# Editing a minibinder against a Rid family hydrolase

The target was a Rid family hydrolase from *Rhodococcus hoagii*.

Target sequence: MSVPVIPAGMEHVYLHWHIAPAVRAGNFVICSGVLGQHPDGTVPSDPAAQFVLAFENLERVLAAAGAVLAQVVELVTFHTDLEGDLGSFTTIKEQFIRQPYPAWTAVGVTRLGAGSIVPPRVEMKATAYLVDTPWPLSSTP

Starting binder sequence: SELTTISITRPFKNGDFTFNFYVDSDTGEIVGYSIEPSNPRPDLEDAAEARRVPRELYDEVRRAR

The predicted pose of the binder on its target:
Amino acid sequence: MSVPVIPAGMEHVYLHWHIAPAVRAGNFVICSGVLGQHPDGTVPSDPAAQFVLAFENLERVLAAAGAVLAQVVELVTFHTDLEGDLGSFTTIKEQFIRQPYPAWTAVGVTRLGAGSIVPPRVEMKATAYLVDTPWPLSSTP
Amino acid sequence: SELTTISITRPFKNGDFTFNFYVDSDTGEIVGYSIEPSNPRPDLEDAAEARRVPRELYDEVRRAR
């Protein structure tokens, strides 16, 4: 019915934190939230660089499921400074997200992540829809 | 707990794709997979075809354990 999708190098996330980076469920790819962070957990101090990295990290998770950003149908973004960041975030989002646009909800939150010296400013949770290749494939004659 | 990774690489029109299957070393169960294209932004037609491969290979990978 559903199967975890674990990008190469993210096995630790699954084994130790018990989080699937994404789950393939029928026609959907349901992603865990991604941060604009490097593999070592550090976060760019420049907010624009952080937002670009967040979209790039999302692309990597989607790619492991065989998906691309264009197939994202729902995007939920969590922002620690929604009012201050929304303009710049939206500008960067337009570089990655093109028509047809996903449903998008942006929410302000107090804190994201834990323990990083530069705290994350955004977390992105995406759902992609893959009409052409359901998983698992149904049995047909 | 540990994972054994079984990887299969296949050529596609616009690059290679590696299919990783993660097998729990204790139970022998496939716990997950990933698709790893040689081009990080692969052609959409290749990606659509590649998405079928993990399902098609699932039983073959189980037998190899």

All structures and binding effects described here were inferred by computation, not observed in experiments.

## A48K

A48K ranked about the same as the starting design, which remained the reference. In the binder's helix, Ala48 and Lys48 both only grazed target Asp132, so the added positive charge found no salt bridge. Elsewhere, binder Glu36 gained a hydrogen bond to the target's Ala8 backbone, and binder Leu44 lost its contact with target Val68.

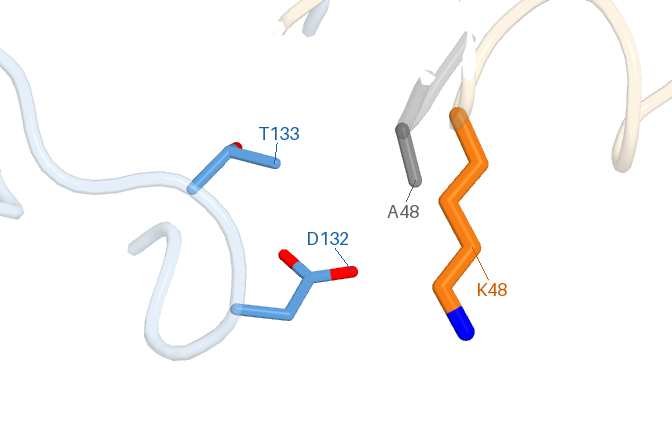
A48K near target Asp132 and Thr133, with the old side chain in gray, the new one in orange and target residues in blue. Each close-up shows one of several predicted models, with close polar atoms joined by dashes; some don't hold up in repeat predictions, and the text doesn't count them.

## R10V/I35V/D46E

R10V/I35V/D46E lowered predicted affinity and was not kept. Of the edited binder residues, only Ile35 in the third strand had engaged the target steadily, through backbone hydrogen bonding with Ala64. The variant could not be placed reliably, and the loss could not be assigned to one edit.

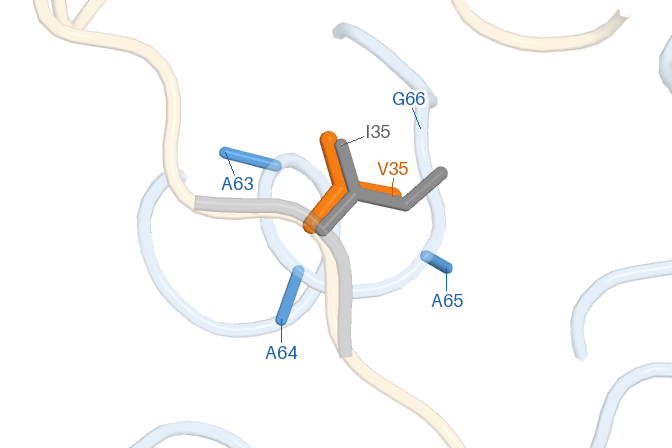
I35V beside target Ala63, Ala64, Ala65 and Gly66.

## R51Q/R52Q/R55E

R51Q/R52Q/R55E left predicted affinity essentially unchanged, and the reference was retained. Binder Gln51 gave up the arginine's salt bridge with target Asp132, but still lay against Gly66 and Leu130, kept the hydrogen bond to the Gly66 backbone and added one involving Arg24. Binder Gln52 only brushed target Arg24, Glu55 made no lasting contact, and Ser34 lost its bond to the target's Ile6 backbone. The salt bridge appeared dispensable in this combination.

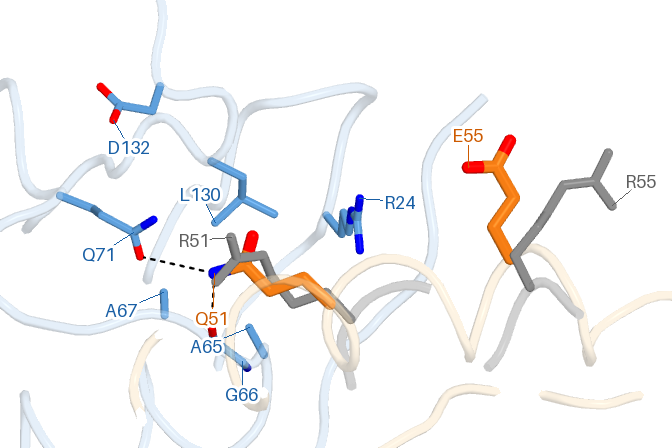
R51Q and R55E with target residues including Arg24, Gly66, Leu130 and Asp132.

## L3E

L3E was predicted to destabilize the complex and was dropped. Leu3, in the binder's first strand, had rested against target Glu11 and Leu15. Glutamate gave no dependable binding model, plausibly because it removed a hydrophobic contact and brought negative charge near Glu11.

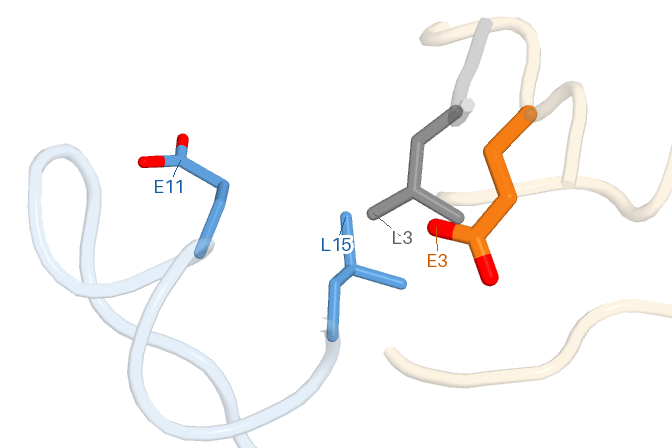
L3E next to target Glu11 and Leu15.

## E36L

E36L ranked worse and was discarded. Glu36, in the binder's third strand, had only a marginal contact with target Ala8 in the reference, and the variant's placement was uncertain. Leucine cannot form the side-chain hydrogen bond seen in the A48K variant, which may have mattered.

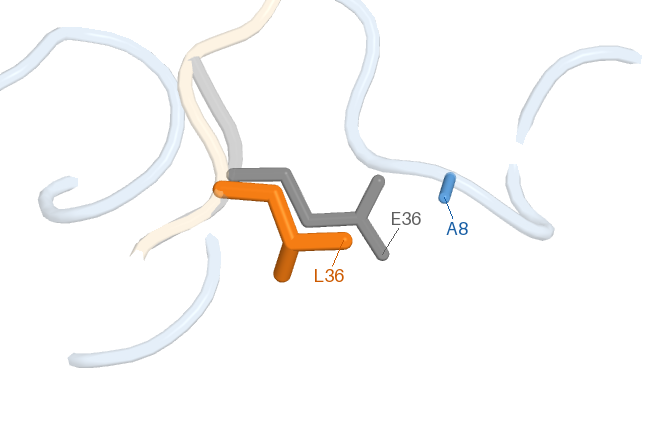
E36L next to target Ala8.

## L3Y

Predicted affinity was lower with L3Y, so the binder kept Leu3. No reliable arrangement emerged with tyrosine replacing the leucine that met target Glu11 and Leu15. Since glutamate had also fared worse, the site seemed to prefer a moderately sized aliphatic side chain.

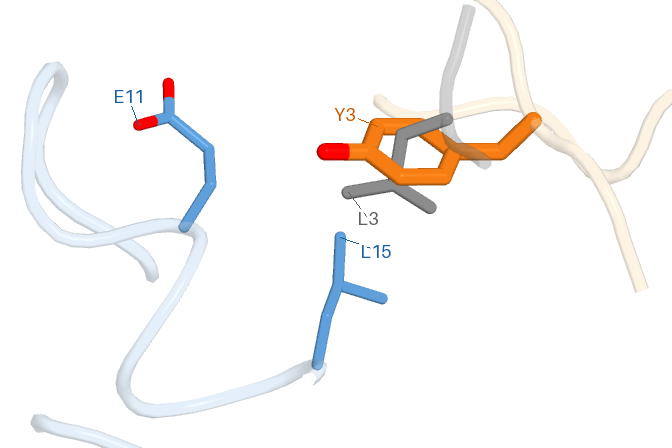
L3Y next to target Glu11 and Leu15.

## I35T

I35T ranked worse than the reference, which was retained. Threonine could in principle preserve binder Ile35's backbone bonding with target Ala64, yet the complex was not modelled with confidence. The smaller, more polar side chain may have supported this strand less well.

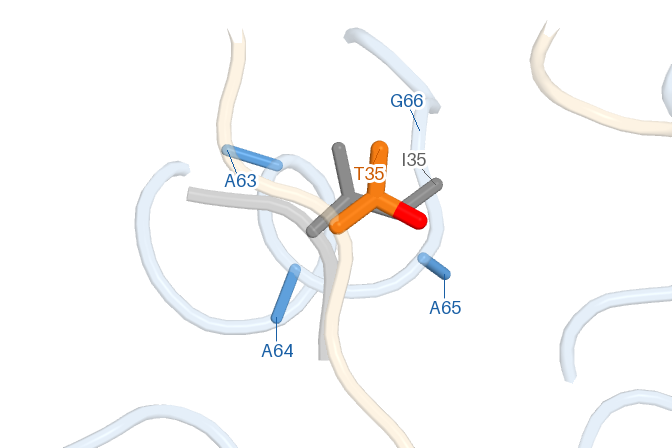
I35T beside the target segment from Ala63 to Gly66.

## F17Y/Y33F/D46E

F17Y/Y33F/D46E was predicted to stabilize the complex and became the reference. In the binder's third strand, Phe33 kept the tyrosine's backbone pairing with target Pro4 and Ile6 and its contacts with Val3 and Val5, and also reached Trp135. Binder positions 17 and 46 had no steady contacts before or after.

Farther along the strand, Ile35 settled against target Ala64, Glu36 hydrogen-bonded to the Ala8 backbone and Pro37 met Ala63, while binder Leu44 lost contact with target Val68. A better-seated strand may explain the gain, but no single edit could be credited.

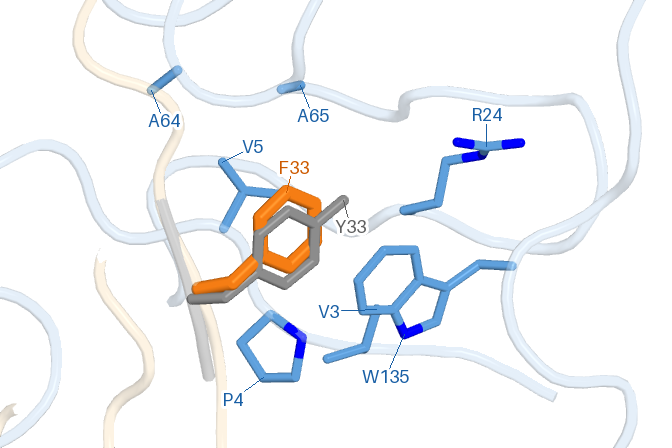
Y33F among target residues including Val3, Pro4, Val5 and Trp135.

## G32A

G32A had no clear effect on predicted affinity and was not adopted. Where binder Gly32 had skimmed target Val3 and Pro4, the new methyl group sat against Pro4 and Ile6. Binder Tyr22 also gained a hydrogen bond to target Glu11. The third strand evidently had room for alanine, but the added contacts brought no advantage.

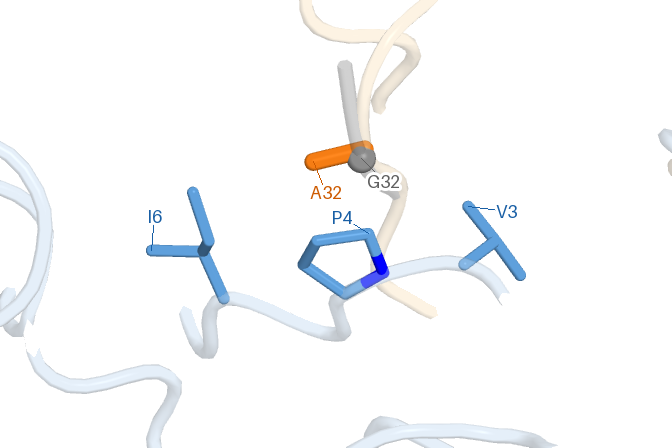
G32A near target Val3, Pro4 and Ile6.

## R41K

R41K ranked worse, so Arg41 stayed in the binder's loop. Lysine preserved the salt bridge with target Glu59 but not the arginine's packing against it. The contacts of binder Glu36 with target Ala8 and binder Pro37 with target Ala63 weakened as well. Charge alone appeared insufficient, and the broad guanidinium group may have helped seat this region.

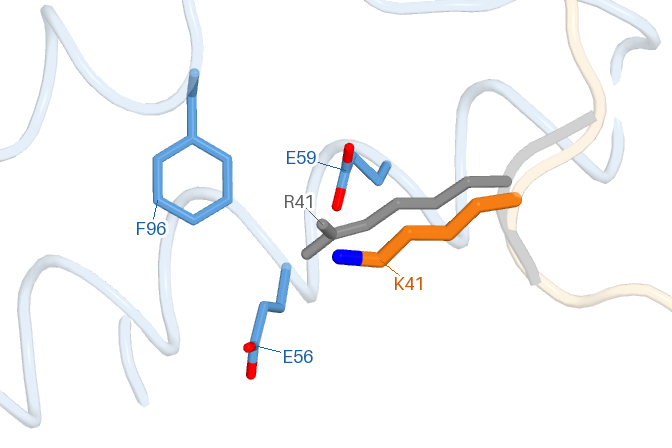
R41K with target Glu56, Glu59 and Phe96.

## D43S

Predicted affinity was higher with D43S, which became the new reference. Aspartate and serine at this binder loop position both had only glancing contact with target Val68, so the contacts did not explain the gain. Removing a negative charge or altering the loop's conformation may have contributed.

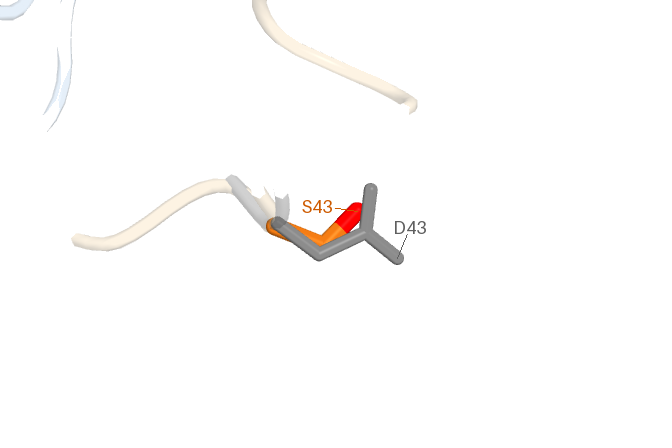
D43S, with no target residue close enough to be drawn.

## I35A/E36F/P42Y

I35A/E36F/P42Y ranked far worse and was set aside. Binder Ile35 and Glu36 had supplied both packing and hydrogen bonds at target Ala64 and Ala8, respectively, whereas loop residue Pro42 had scarcely reached Val68. The variant had no trustworthy docked structure. The loss agreed with earlier results at positions 35 and 36, although the edits were not separated.

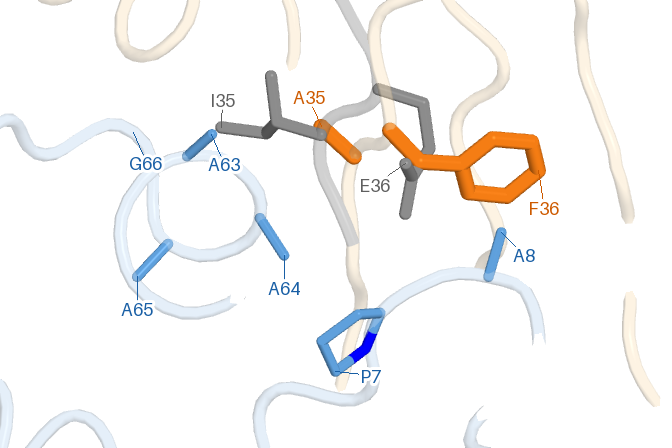
I35A and E36F with target Pro7, Ala8 and Ala63 to Gly66.

## F33Y

Restoring tyrosine with F33Y left the ranking about the same, and Phe33 was retained. Both binder residues contacted target Val3, Val5 and Trp135 and paired through the backbone with Pro4 and Ile6. The hydroxyl seemed unimportant, suggesting that Y33F alone had not produced the earlier gain.

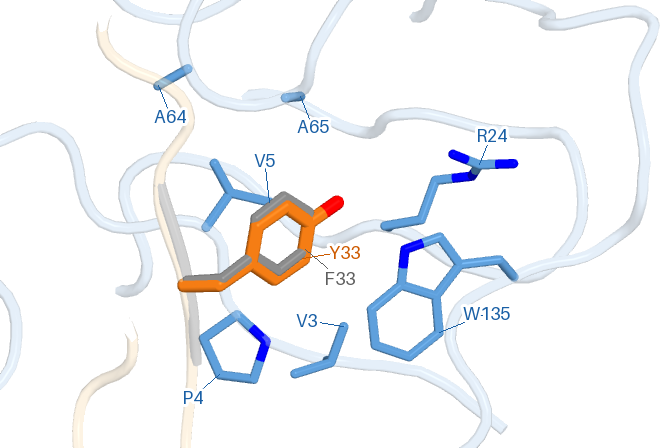
F33Y among target residues including Val3, Pro4, Val5 and Trp135.

## V31W/E36M

V31W/E36M was predicted to destabilize the complex greatly and was not kept. Val31, in the binder's third strand, had lightly touched target Val3, Pro4 and Tyr14. Tryptophan may have been too bulky there, and methionine could not be expected to replace binder Glu36's hydrogen bond to target Ala8. Without a reliable model of the complex, both explanations remained tentative.

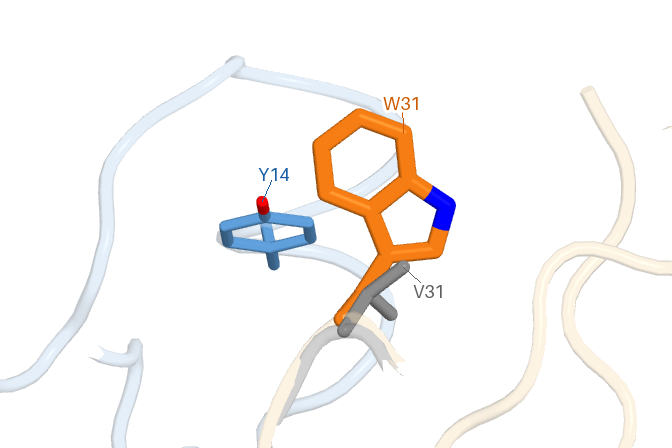
V31W next to target Tyr14.

## Y22V/E36R/R55Y

Predicted affinity was far lower for Y22V/E36R/R55Y, and the reference stood. In the binder's second strand, Val22 still touched target Ile6 but lost the tyrosine's hydrogen bond to that residue's backbone and its contact with Glu11. Binder Arg36 no longer bonded to target Ala8. In the binder's helix, Tyr55 lay against target Trp135 and Pro136 but lacked the arginine's hydrogen bond to Thr133. Each edit thus removed a polar interaction, and any could have contributed.

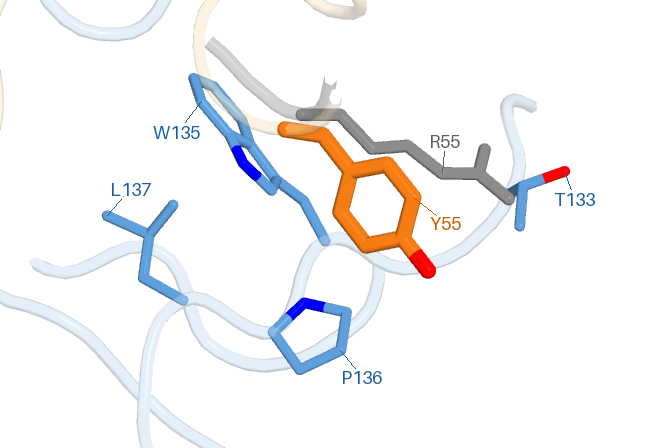
R55Y with target Thr133, Trp135, Pro136 and Leu137.

## F33L/R62H

F33L/R62H ranked far worse and was discarded. Binder Leu33 maintained the backbone pairing and the contact with target Val3, but no longer reached Val5 or Trp135. In the binder's helix, His62 lost only a faint contact with target Ser139. Reduced hydrophobic coverage at position 33 was the likelier cause, though it was not tested alone.

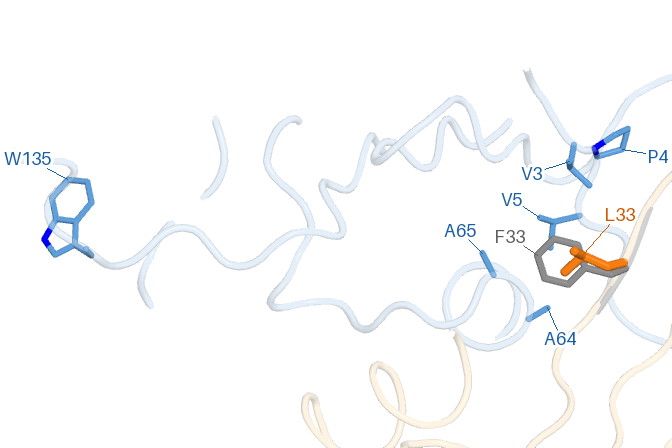
F33L among target residues including Val3, Val5 and Trp135.

## L44A/P54R

L44A/P54R raised predicted affinity by a large margin and became the reference. Both edits lay in the binder's helix. Leu44 had by now been resting against target Val68 and Gln71, whereas Ala44 only grazed Val68. Arg54 gave up the proline's contact with target Trp135 and approached the like-charged Arg24, and binder Phe33 also left Trp135.

These contacts did not account for the improvement. Both new residues generally suit helices, proline being especially restrictive, so a better-formed helix was one possibility. Neither edit was isolated.

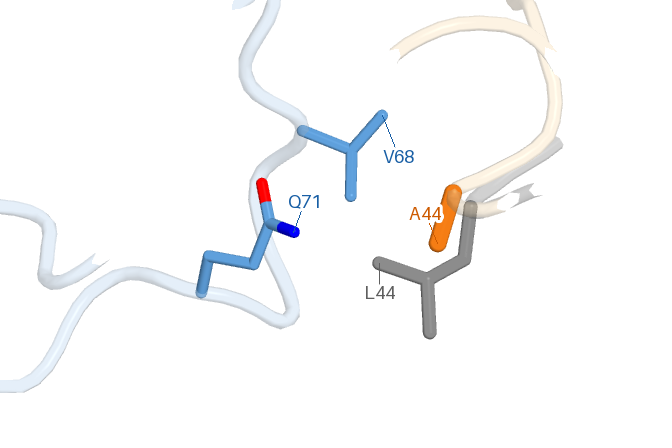
L44A near target Val68 and Gln71.

## L3K/E36R

L3K/E36R ranked far worse and was not carried forward. Binder Lys3 still contacted target Leu15, as the leucine had. Binder Arg36 again lost glutamate's hydrogen bond to the target's Ala8 backbone and hardly touched that residue. This was the clearer structural change, although a cost from lysine could not be excluded.

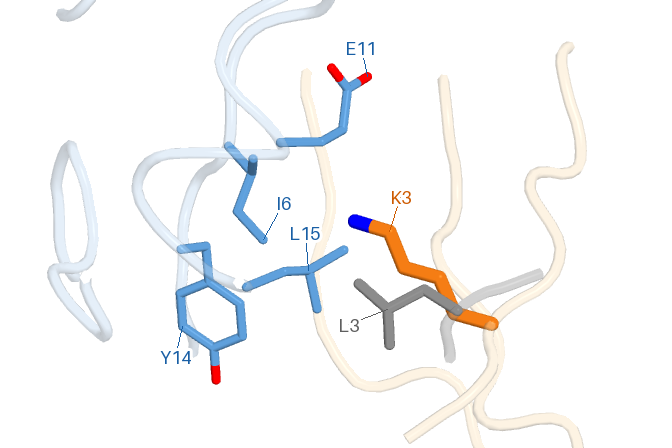
L3K with target Ile6, Glu11, Tyr14 and Leu15.

## Final design

The best design carried F17Y/Y33F/D43S/L44A/D46E/P54R. It ranked far better than the start, and its interface was predicted with confidence.

Final binder sequence: SELTTISITRPFKNGDYTFNFYVDSDTGEIVGFSIEPSNPRPSAEEAAEARRVRRELYDEVRRAR

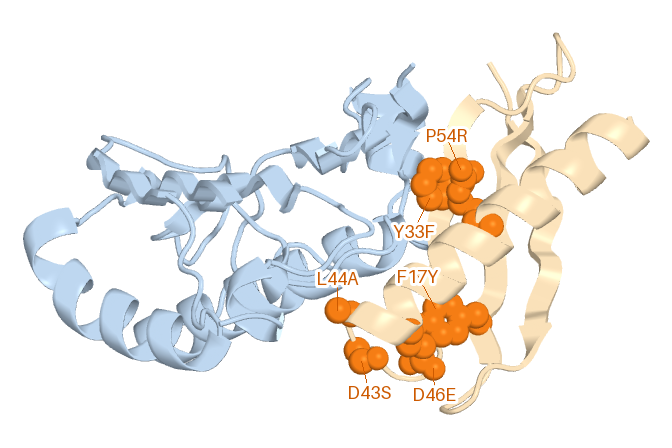
The final complex, with the target in pale blue, the binder in pale orange and side chains that differ from the start as orange spheres.

## What the predictions favored

The predictions favored a binder strand whose backbone bonded to target Pro4, Ile6 and Ala64. Along it, position 33 suited an aromatic ring, Phe or Tyr, over target Val3 and Val5. Position 35 suited isoleucine against Ala64, and position 36 suited glutamate bonded to the Ala8 backbone, with Pro37 meeting Ala63.

Around this strand, the preferred binder residues were Leu3 against target Leu15, Tyr22 bonded to the Ile6 backbone, and Arg41 paired with Glu59. Binder position 51 covered target Gly66 and Leu130 with either arginine or glutamine. Ser43 and the Ala44/Arg54 pair were favored for reasons the contacts did not reveal.

The edits to avoid were charged or aromatic replacements of binder Leu3, smaller residues at 35, hydrophobic or basic residues at 36, and lysine at 41. Leucine at 33, valine at 22 and tryptophan at 31 were also suspect, although they were tried only alongside other edits.